A minibinder against a PadR family transcriptional regulator

The target was a PadR family transcriptional regulator from unclassified Candidatus Gracilibacteria, possibly a single domain of it, and the starting design was a helical minibinder of 92 residues. All structures and binding outcomes here were computed, and none was measured in an assay.

Target sequence: MESKIQSQMRKGILDFLVLGILKKSDTYGAEIIEILKNSDLIVVEGTVYPLLTRLKNDALISYYWVESESGHPRKYFQLTKSGKEAYELMSMSWLEIKNTVEKILNA

Starting design: SLLRRVRRFQRRLLRRFRRGGSPRSLRRFIRRFMRRFRRRYGGSPDMEEAAKALGDERAAESADTIENVLELVESGELDGARQLLESALASQ

Computed backbone of the complex, before any changes:
């Protein structure tokens, strides 16, 4: 019960964070995971890759292949126009949620 | 069928992970499959795109998983690669 609730709260935040990472720079899945882990967010590959697939299927991100010098080409993700718009809406909604939480819980 | 072929490979790959395959051997095993796939289904290095072009969305999903597993192996994240593959197979 609590695990499901915690998971659902994190899902909306992870979408926002991933789109924000891609707003700063196109990158690949393993780097996204590293950035999230370095920011003290507990994430696993089994959560992030399905999220990337869902964002792709929702047309919020797309990808292209980048040749590597000695290895297999890497799939780089980028925001689509819809993805940039979604990120901006999520940013505004986050500020509203933050203010609402502070008003109700910290008053 | 294409879906059966891709899923059979995923199961073989998982067995290789569980038997302790080295990063180099896992990478070689996946790349060999991708080369055979490319020869058979359209020449593109993008297996997901090729499966979509054939109209098989479930095969495209399974191929996407293989591509993601390879990326994790290339990045040295073997536990994550195995877990991703396990999760994908459990959802069948």
């Amino acid at each position: 019960m609590e695990s499901k609730i915690q998971s659902q709260m994190r899902k909306g935040i992870l979408d926002f964070l991933v789109l924000g990472i891609l707003k700063k720079s196109d990158t690949y899945g393993a780097e996204i995971i590293e950035i999230l882990k370095n920011s003290d967010l507990i994430v696993v590959e089994g959560t992030v890759y399905p999220l990337l697939t869902r964002l792709k299927n929702d047309a919020l991100i797309s990808y292209y292949w980048v040749e590597s010098e000695s290895g297999h080409p890497r799939k780089y993700f980028q925001l689509t126009k819809s993805g940039k718009e979604a990120y901006e809406l999520m940013s505004m909604s986050w500020l509203e949620i933050k203010n609402t939480v502070e008003k109700i819980l910290n008053a | 069928s294409l879906l059966r072929r891709v899923r059979r490979f995923q199961r073989r790959l998982l067995r290789r992970f569980r038997r302790g395959g080295s990063p180099r051997s896992l990478r070689r095993f996946i790349r060999r499959f991708m080369r055979r796939f490319r020869r058979r289904y359209g020449g593109s290095p993008d297996m997901e795109e090729a499966a979509k072009a054939l109209g098989d969305e479930r095969a495209a999903e399974s191929a996407d998983t293989i591509e993601n597993v390879l990326e994790l192996v290339e990045s040295g994240e073997l536990d994550g690669a195995r877990q991703l593959l396990e999760s994908a197979l459990a959802s069948q």

The binder's fourth helix lay across the target, with Asn68 and Leu72 against target Tyr49, which binder Leu84 also reached from the fifth helix. Binder Glu71 hydrogen-bonded to that tyrosine and to the backbone of target Ala30. Nearby, binder Asp46 met the target's strand residues Tyr63 and Trp65, several acidic side chains paired with target Lys56 and Lys75, and the binder's second helix rested on target His72. Each step edited the binder and was compared with the working design, the best found up to that point.

The first step combined D46E and L84K, and predicted binding was far weaker. Asp46 had hydrogen-bonded to target Tyr63 and Trp65, and Leu84 had leaned on target Tyr49. The variant could not be placed reliably, so its contacts were unknown. A longer acid may have overshot its partners, or lysine may have suited the aromatic surface poorly.

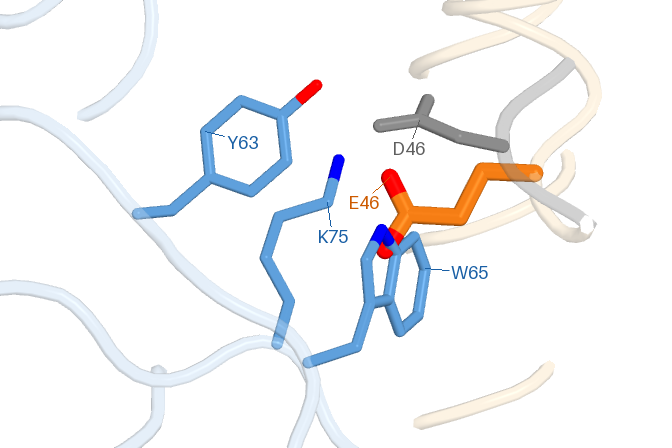
D46E, overlaid on the earlier pose near target Tyr63, Trp65 and Lys75, with the old side chain gray, the new one orange and target residues blue. These views use one predicted model apiece and draw its polar contacts as dashes; the text goes by what most predictions agree on, which may be fewer bonds.

With L72F and L84Q, the design ranked far lower. Both leucines had lain against target Tyr49, with Leu72 also touching target Glu45. No dependable pose emerged, but crowding by phenylalanine and the loss of nonpolar surface at 84 were both plausible causes.

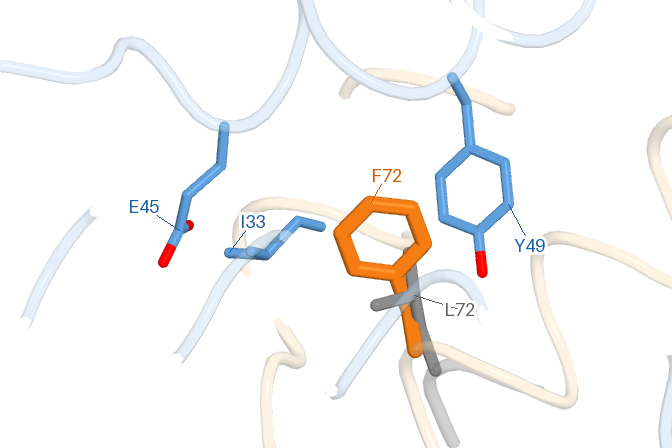
L72F beside target Ile33, Glu45 and Tyr49.

E71Q with L84E came out behind in the prediction, and the binding geometry was uncertain. Glutamine kept the length of Glu71 but removed a charge that may have strengthened its hydrogen bonds to target Ala30 and Tyr49. Glutamate at 84 meanwhile put a charge where leucine had covered the tyrosine.

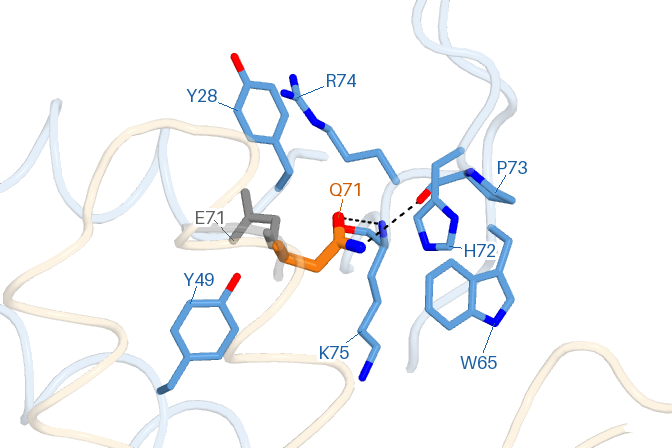
E71Q among target Tyr28, Tyr49 and Arg74.

Pairing D46E with E71D lowered predicted affinity sharply. Both edits preserved charge while changing the reach of a hydrogen-bonding group, toward target Tyr63 and Trp65 in one case and Ala30 and Tyr49 in the other. Without a trustworthy pose, the responsible edit could not be identified.

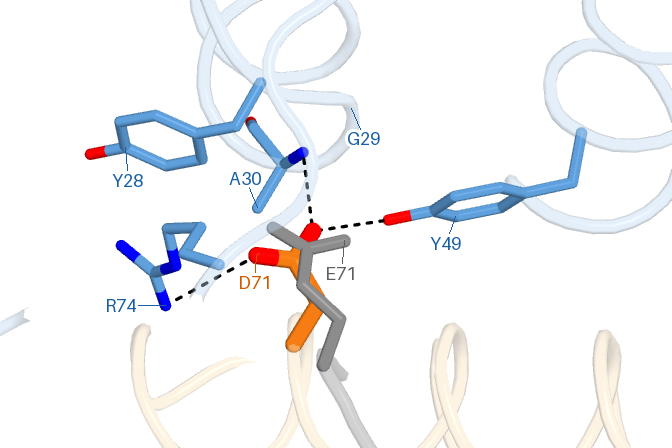
E71D near target Ala30, Tyr49 and Arg74.

The next step joined E71D to L84F, and predicted binding was stronger. Asp71 gave up contact with target Tyr28, kept the hydrogen bonds to Ala30 and Tyr49, and added a salt bridge and a backbone hydrogen bond to Arg74. Phe84 spread beyond target Tyr49 onto Glu45 and Gly46, where the lack of a side chain can let a flat ring approach a helix closely. Binder Asp64 lost its salt bridge to target Lys56, while binder Glu77 no longer sat close to the like charge of target Glu45. Both edits entered the working design. Since Asp71 was acceptable here, D46E became the likelier cause of the previous loss.

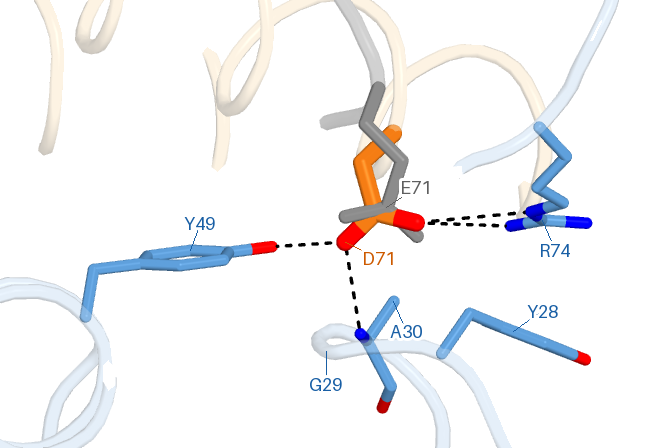
E71D with target Tyr28, Gly29, Ala30, Tyr49 and Arg74.

N68V and F84L together had a strongly negative predicted effect. Asn68 and Phe84 had both rested on target Tyr49, and the variant found no convincing placement. Removing the ring probably reduced coverage of that patch, and valine, branched close to the backbone, may have fitted less well than asparagine.

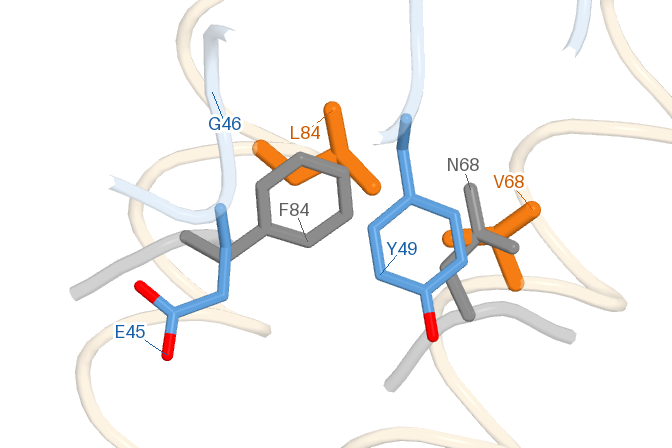
F84L and N68V around target Glu45, Gly46 and Tyr49.

After P45V and E74L, the design ranked higher. Val45 retained the proline's contact with target Trp65 and also reached Pro73. Leu74 stayed against target His72, as the glutamate had, and added packing on Arg74. Both edits were kept, and the gain may have come from closer nonpolar contact along this loop and the neighboring strands.

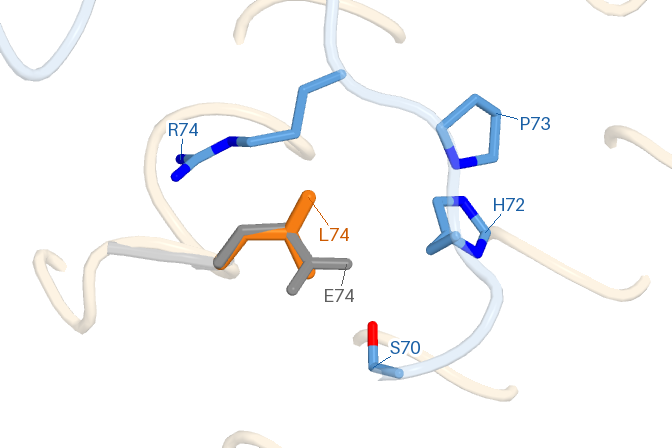
E74L beside target Ser70, His72, Pro73 and Arg74.

Predicted affinity fell steeply with D71Q and S75R. Asp71 and Ser75 had both engaged target Arg74, through a salt bridge and a hydrogen bond respectively. The new pose was unreliable, but removing a negative charge and adding a positive one beside that arginine would be expected to cost binding.

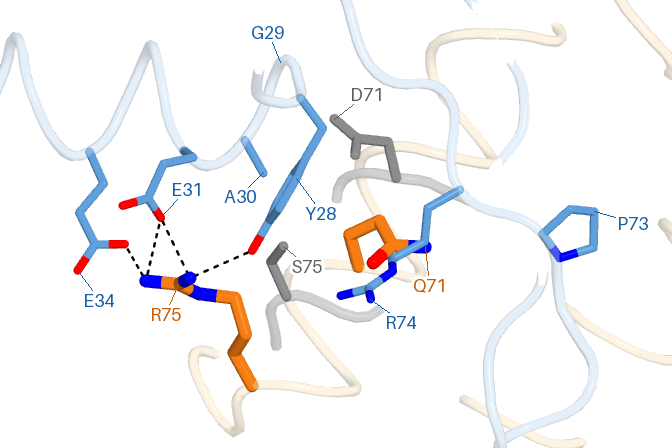
D71Q and S75R near target Tyr28, Ala30, Glu31, Glu34 and Arg74.

D71N with L72I also finished far behind in the prediction, with no well-defined complex. Asparagine resembles aspartate in shape but could not supply its salt bridge to target Arg74. Isoleucine shifted the branch point of a side chain that had fitted against target Glu45 and Tyr49, so either small change could have mattered.

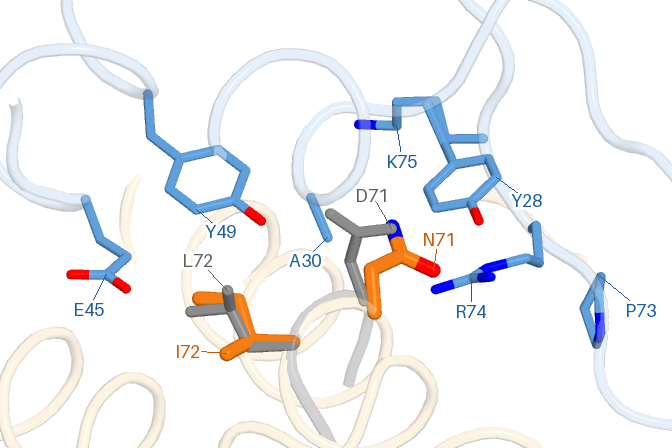
D71N and L72I, superimposed on the earlier pose near target Ala30, Glu45, Tyr49 and Arg74.

The combination of R31A and D71L ranked much lower. Alanine removed most of a side chain that had lain on target His72, and leucine could make none of the side-chain hydrogen bonds of Asp71. The arrangement was unresolved, though covering the backbone of target Ala30 without a polar partner was a possible penalty.

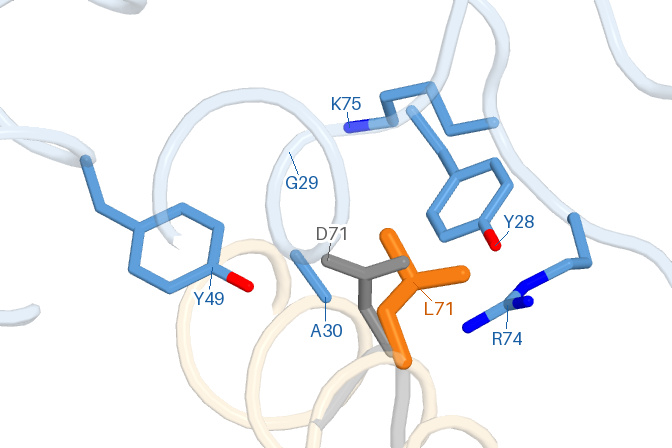
D71L, set onto the earlier pose beside target Ala30, Tyr49 and Arg74.

G80E and F84Q made predicted binding much weaker. Gly80 had only grazed target Glu45, whereas Glu80 pressed a like charge against it. Gln84 kept contact with target Tyr49 but lost Glu45 and Gly46, and binder Asp71 and Leu72 lost some packing too. Repulsion and thinner coverage apparently outweighed gains elsewhere, including the restored salt bridge from binder Asp64 to target Lys56.

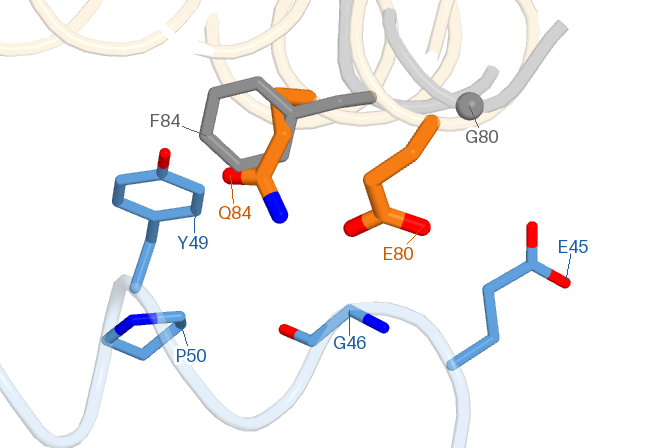
F84Q and G80E facing target Glu45, Gly46, Tyr49 and Pro50.

For L70F with F84M, the predicted effect was negative. Phe70 settled on target Pro73, which the leucine had only brushed, along with His72. Met84 held target Glu45 and Tyr49 but missed Gly46, and binder Glu77 again approached the like charge of Glu45. A flexible nonpolar chain seemed an incomplete substitute for the ring, although the added bulk at 70 could also have contributed.

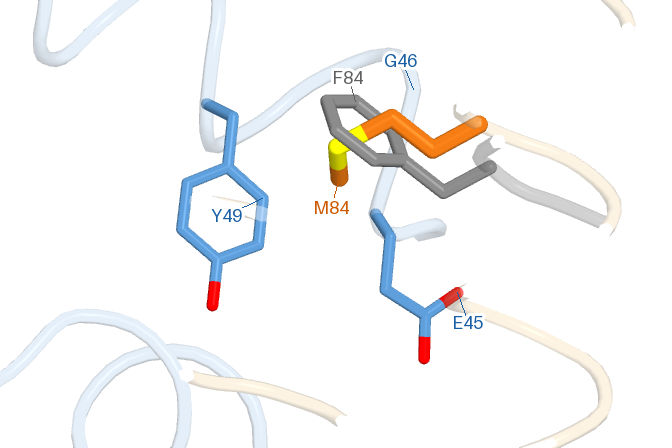
F84M against target Glu45, Gly46 and Tyr49.

D71T and S75D brought a large decrease in predicted affinity, and the binder's position was left in doubt. Both original residues had bonded to target Arg74. An acid at 75 evidently did not rescue this variant, perhaps because it could not replace the links from Asp71 to target Ala30 and Tyr49.

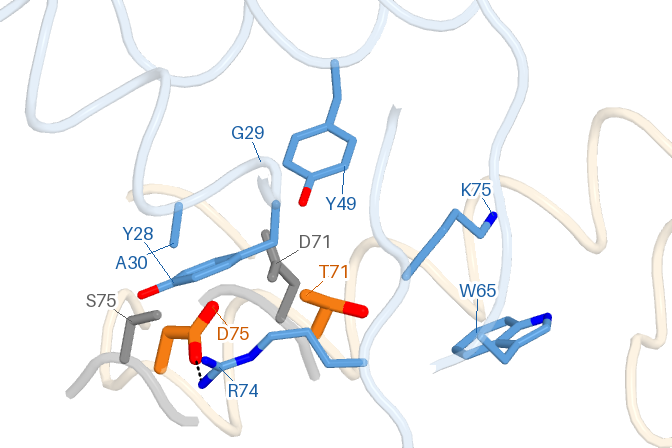
D71T and S75D near target Ala30, Tyr49 and Arg74.

D71E and F84L restored the starting residues at both positions, and the design ranked far lower. Glu71 still hydrogen-bonded to target Ala30 and Tyr49, but lay toward Tyr28 and Gly29 and lost Arg74. Leu84 touched only Tyr49. The reversal supported Asp71 and Phe84 as a pair without separating their contributions.

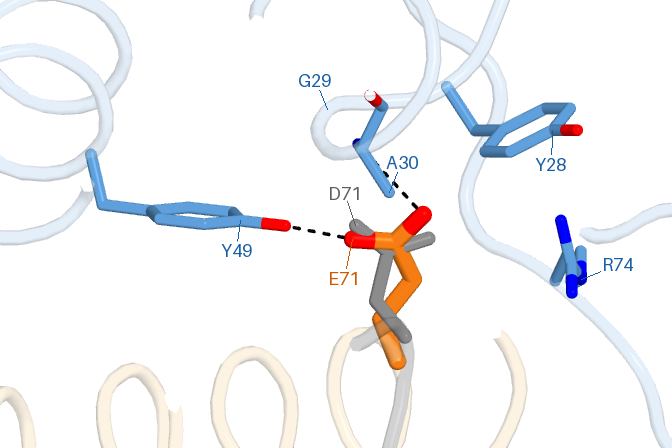
D71E beside target Tyr28, Gly29, Ala30, Tyr49 and Arg74.

With P23Q and D64N, predicted affinity increased. Neither residue at 23 made lasting contact with the target. Asp64 had formed a hydrogen bond to target Thr53 and a salt bridge to Lys75, both of which Asn64 merely skimmed, while binder Asp71 gained packing on target Gly29. The contacts did not readily explain the improvement. Both edits were carried forward.

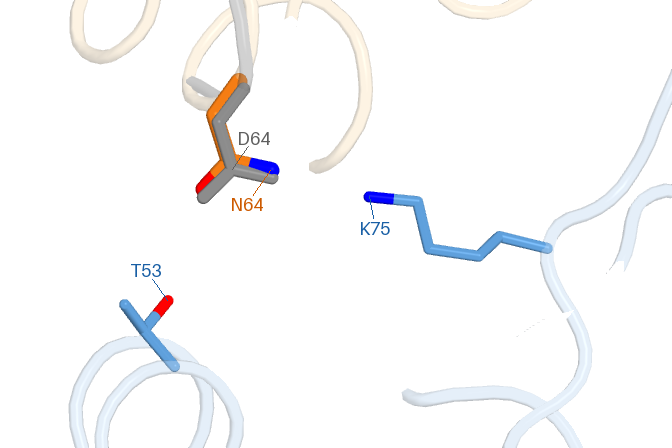
D64N near target Thr53 and Lys75.

D71G with L72I produced far weaker predicted binding and no credible pose. Glycine removed the side chain that had bonded to target Ala30 and Tyr49, and it also tends to loosen helices. Isoleucine again replaced the leucine lying on target Glu45 and Tyr49, so its own effect remained unclear.

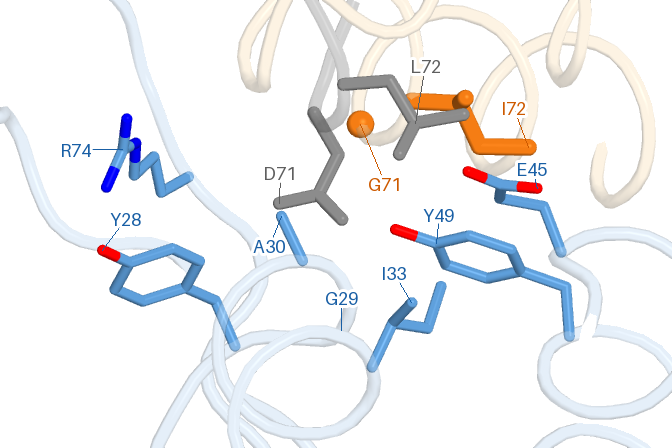
D71G and L72I among target Ala30, Ile33, Glu45, Tyr49 and Arg74.

G21A and D79E left the prediction essentially unchanged. Neither position held a persistent target contact before or after, which was consistent with the neutral result. The edits were not retained.

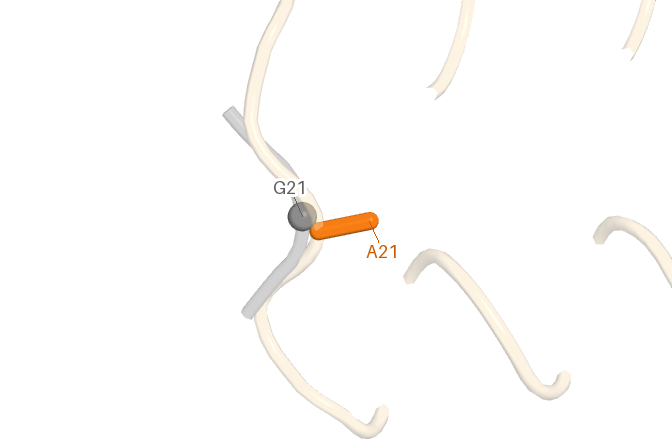
G21A, with no target residue close enough to be drawn.

E61R and L70A came out ahead in the prediction, and both were kept. Position 61 stayed clear of the target. Leu70 had only just reached target Pro73, whereas Ala70 packed on His72. In the binder's second helix, Ile30 now met His72 as well, and Arg27 lay against target Ser70 and hydrogen-bonded to its backbone. The smaller side chain may have let the target loop settle closer, though an indirect effect of Arg61 was not excluded.

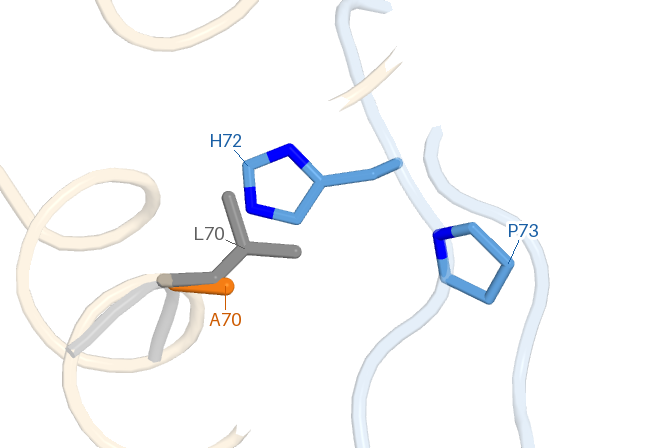
L70A beside target His72 and Pro73.

This working design was the best overall, carrying P23Q, P45V, E61R, D64N, L70A, E71D, E74L and L84F. It ranked far higher than the start, with a confidently predicted interface.

Final design: SLLRRVRRFQRRLLRRFRRGGSQRSLRRFIRRFMRRFRRRYGGSVDMEEAAKALGDERAARSANTIENVADLVLSGELDGARQFLESALASQ

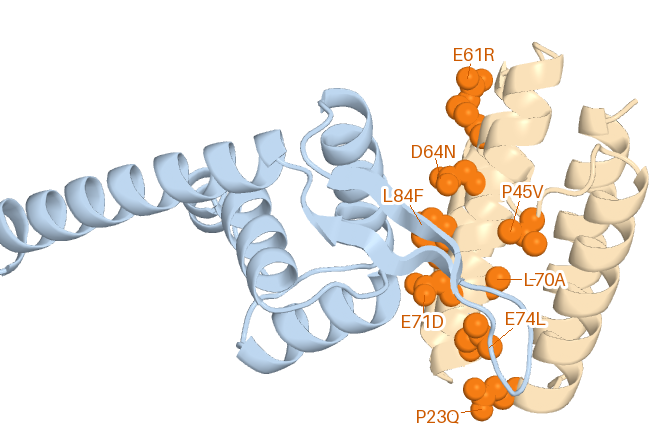
The final complex, with the target pale blue, the binder pale orange and side chains that differ from the start shown as orange spheres.

Because edits always came in pairs, the preferences at single positions remained inferences. The predictions favored a short acid at binder position 71, linking target Ala30, Tyr49 and Arg74, together with an aromatic ring at 84 over target Glu45, Gly46 and Tyr49. Binder Asn68 and Leu72 completed the packing on the tyrosine, and Ser75 added a hydrogen bond to the arginine. Around the target's His72 loop, the favored designs had nonpolar side chains at binder positions 45 and 74 and a small one at 70, with the second helix close by. They retained binder Asp46 against target Tyr63 and Trp65, and glutamates paired with target Lys56 and Lys75, although an acid at 64 was dispensable.

The predictions disfavored variants with an uncharged residue at binder position 71, a polar or smaller one at 84, a longer acid at 46, or phenylalanine or isoleucine at 72. They also argued against bringing like charges up to target Glu45 or Arg74.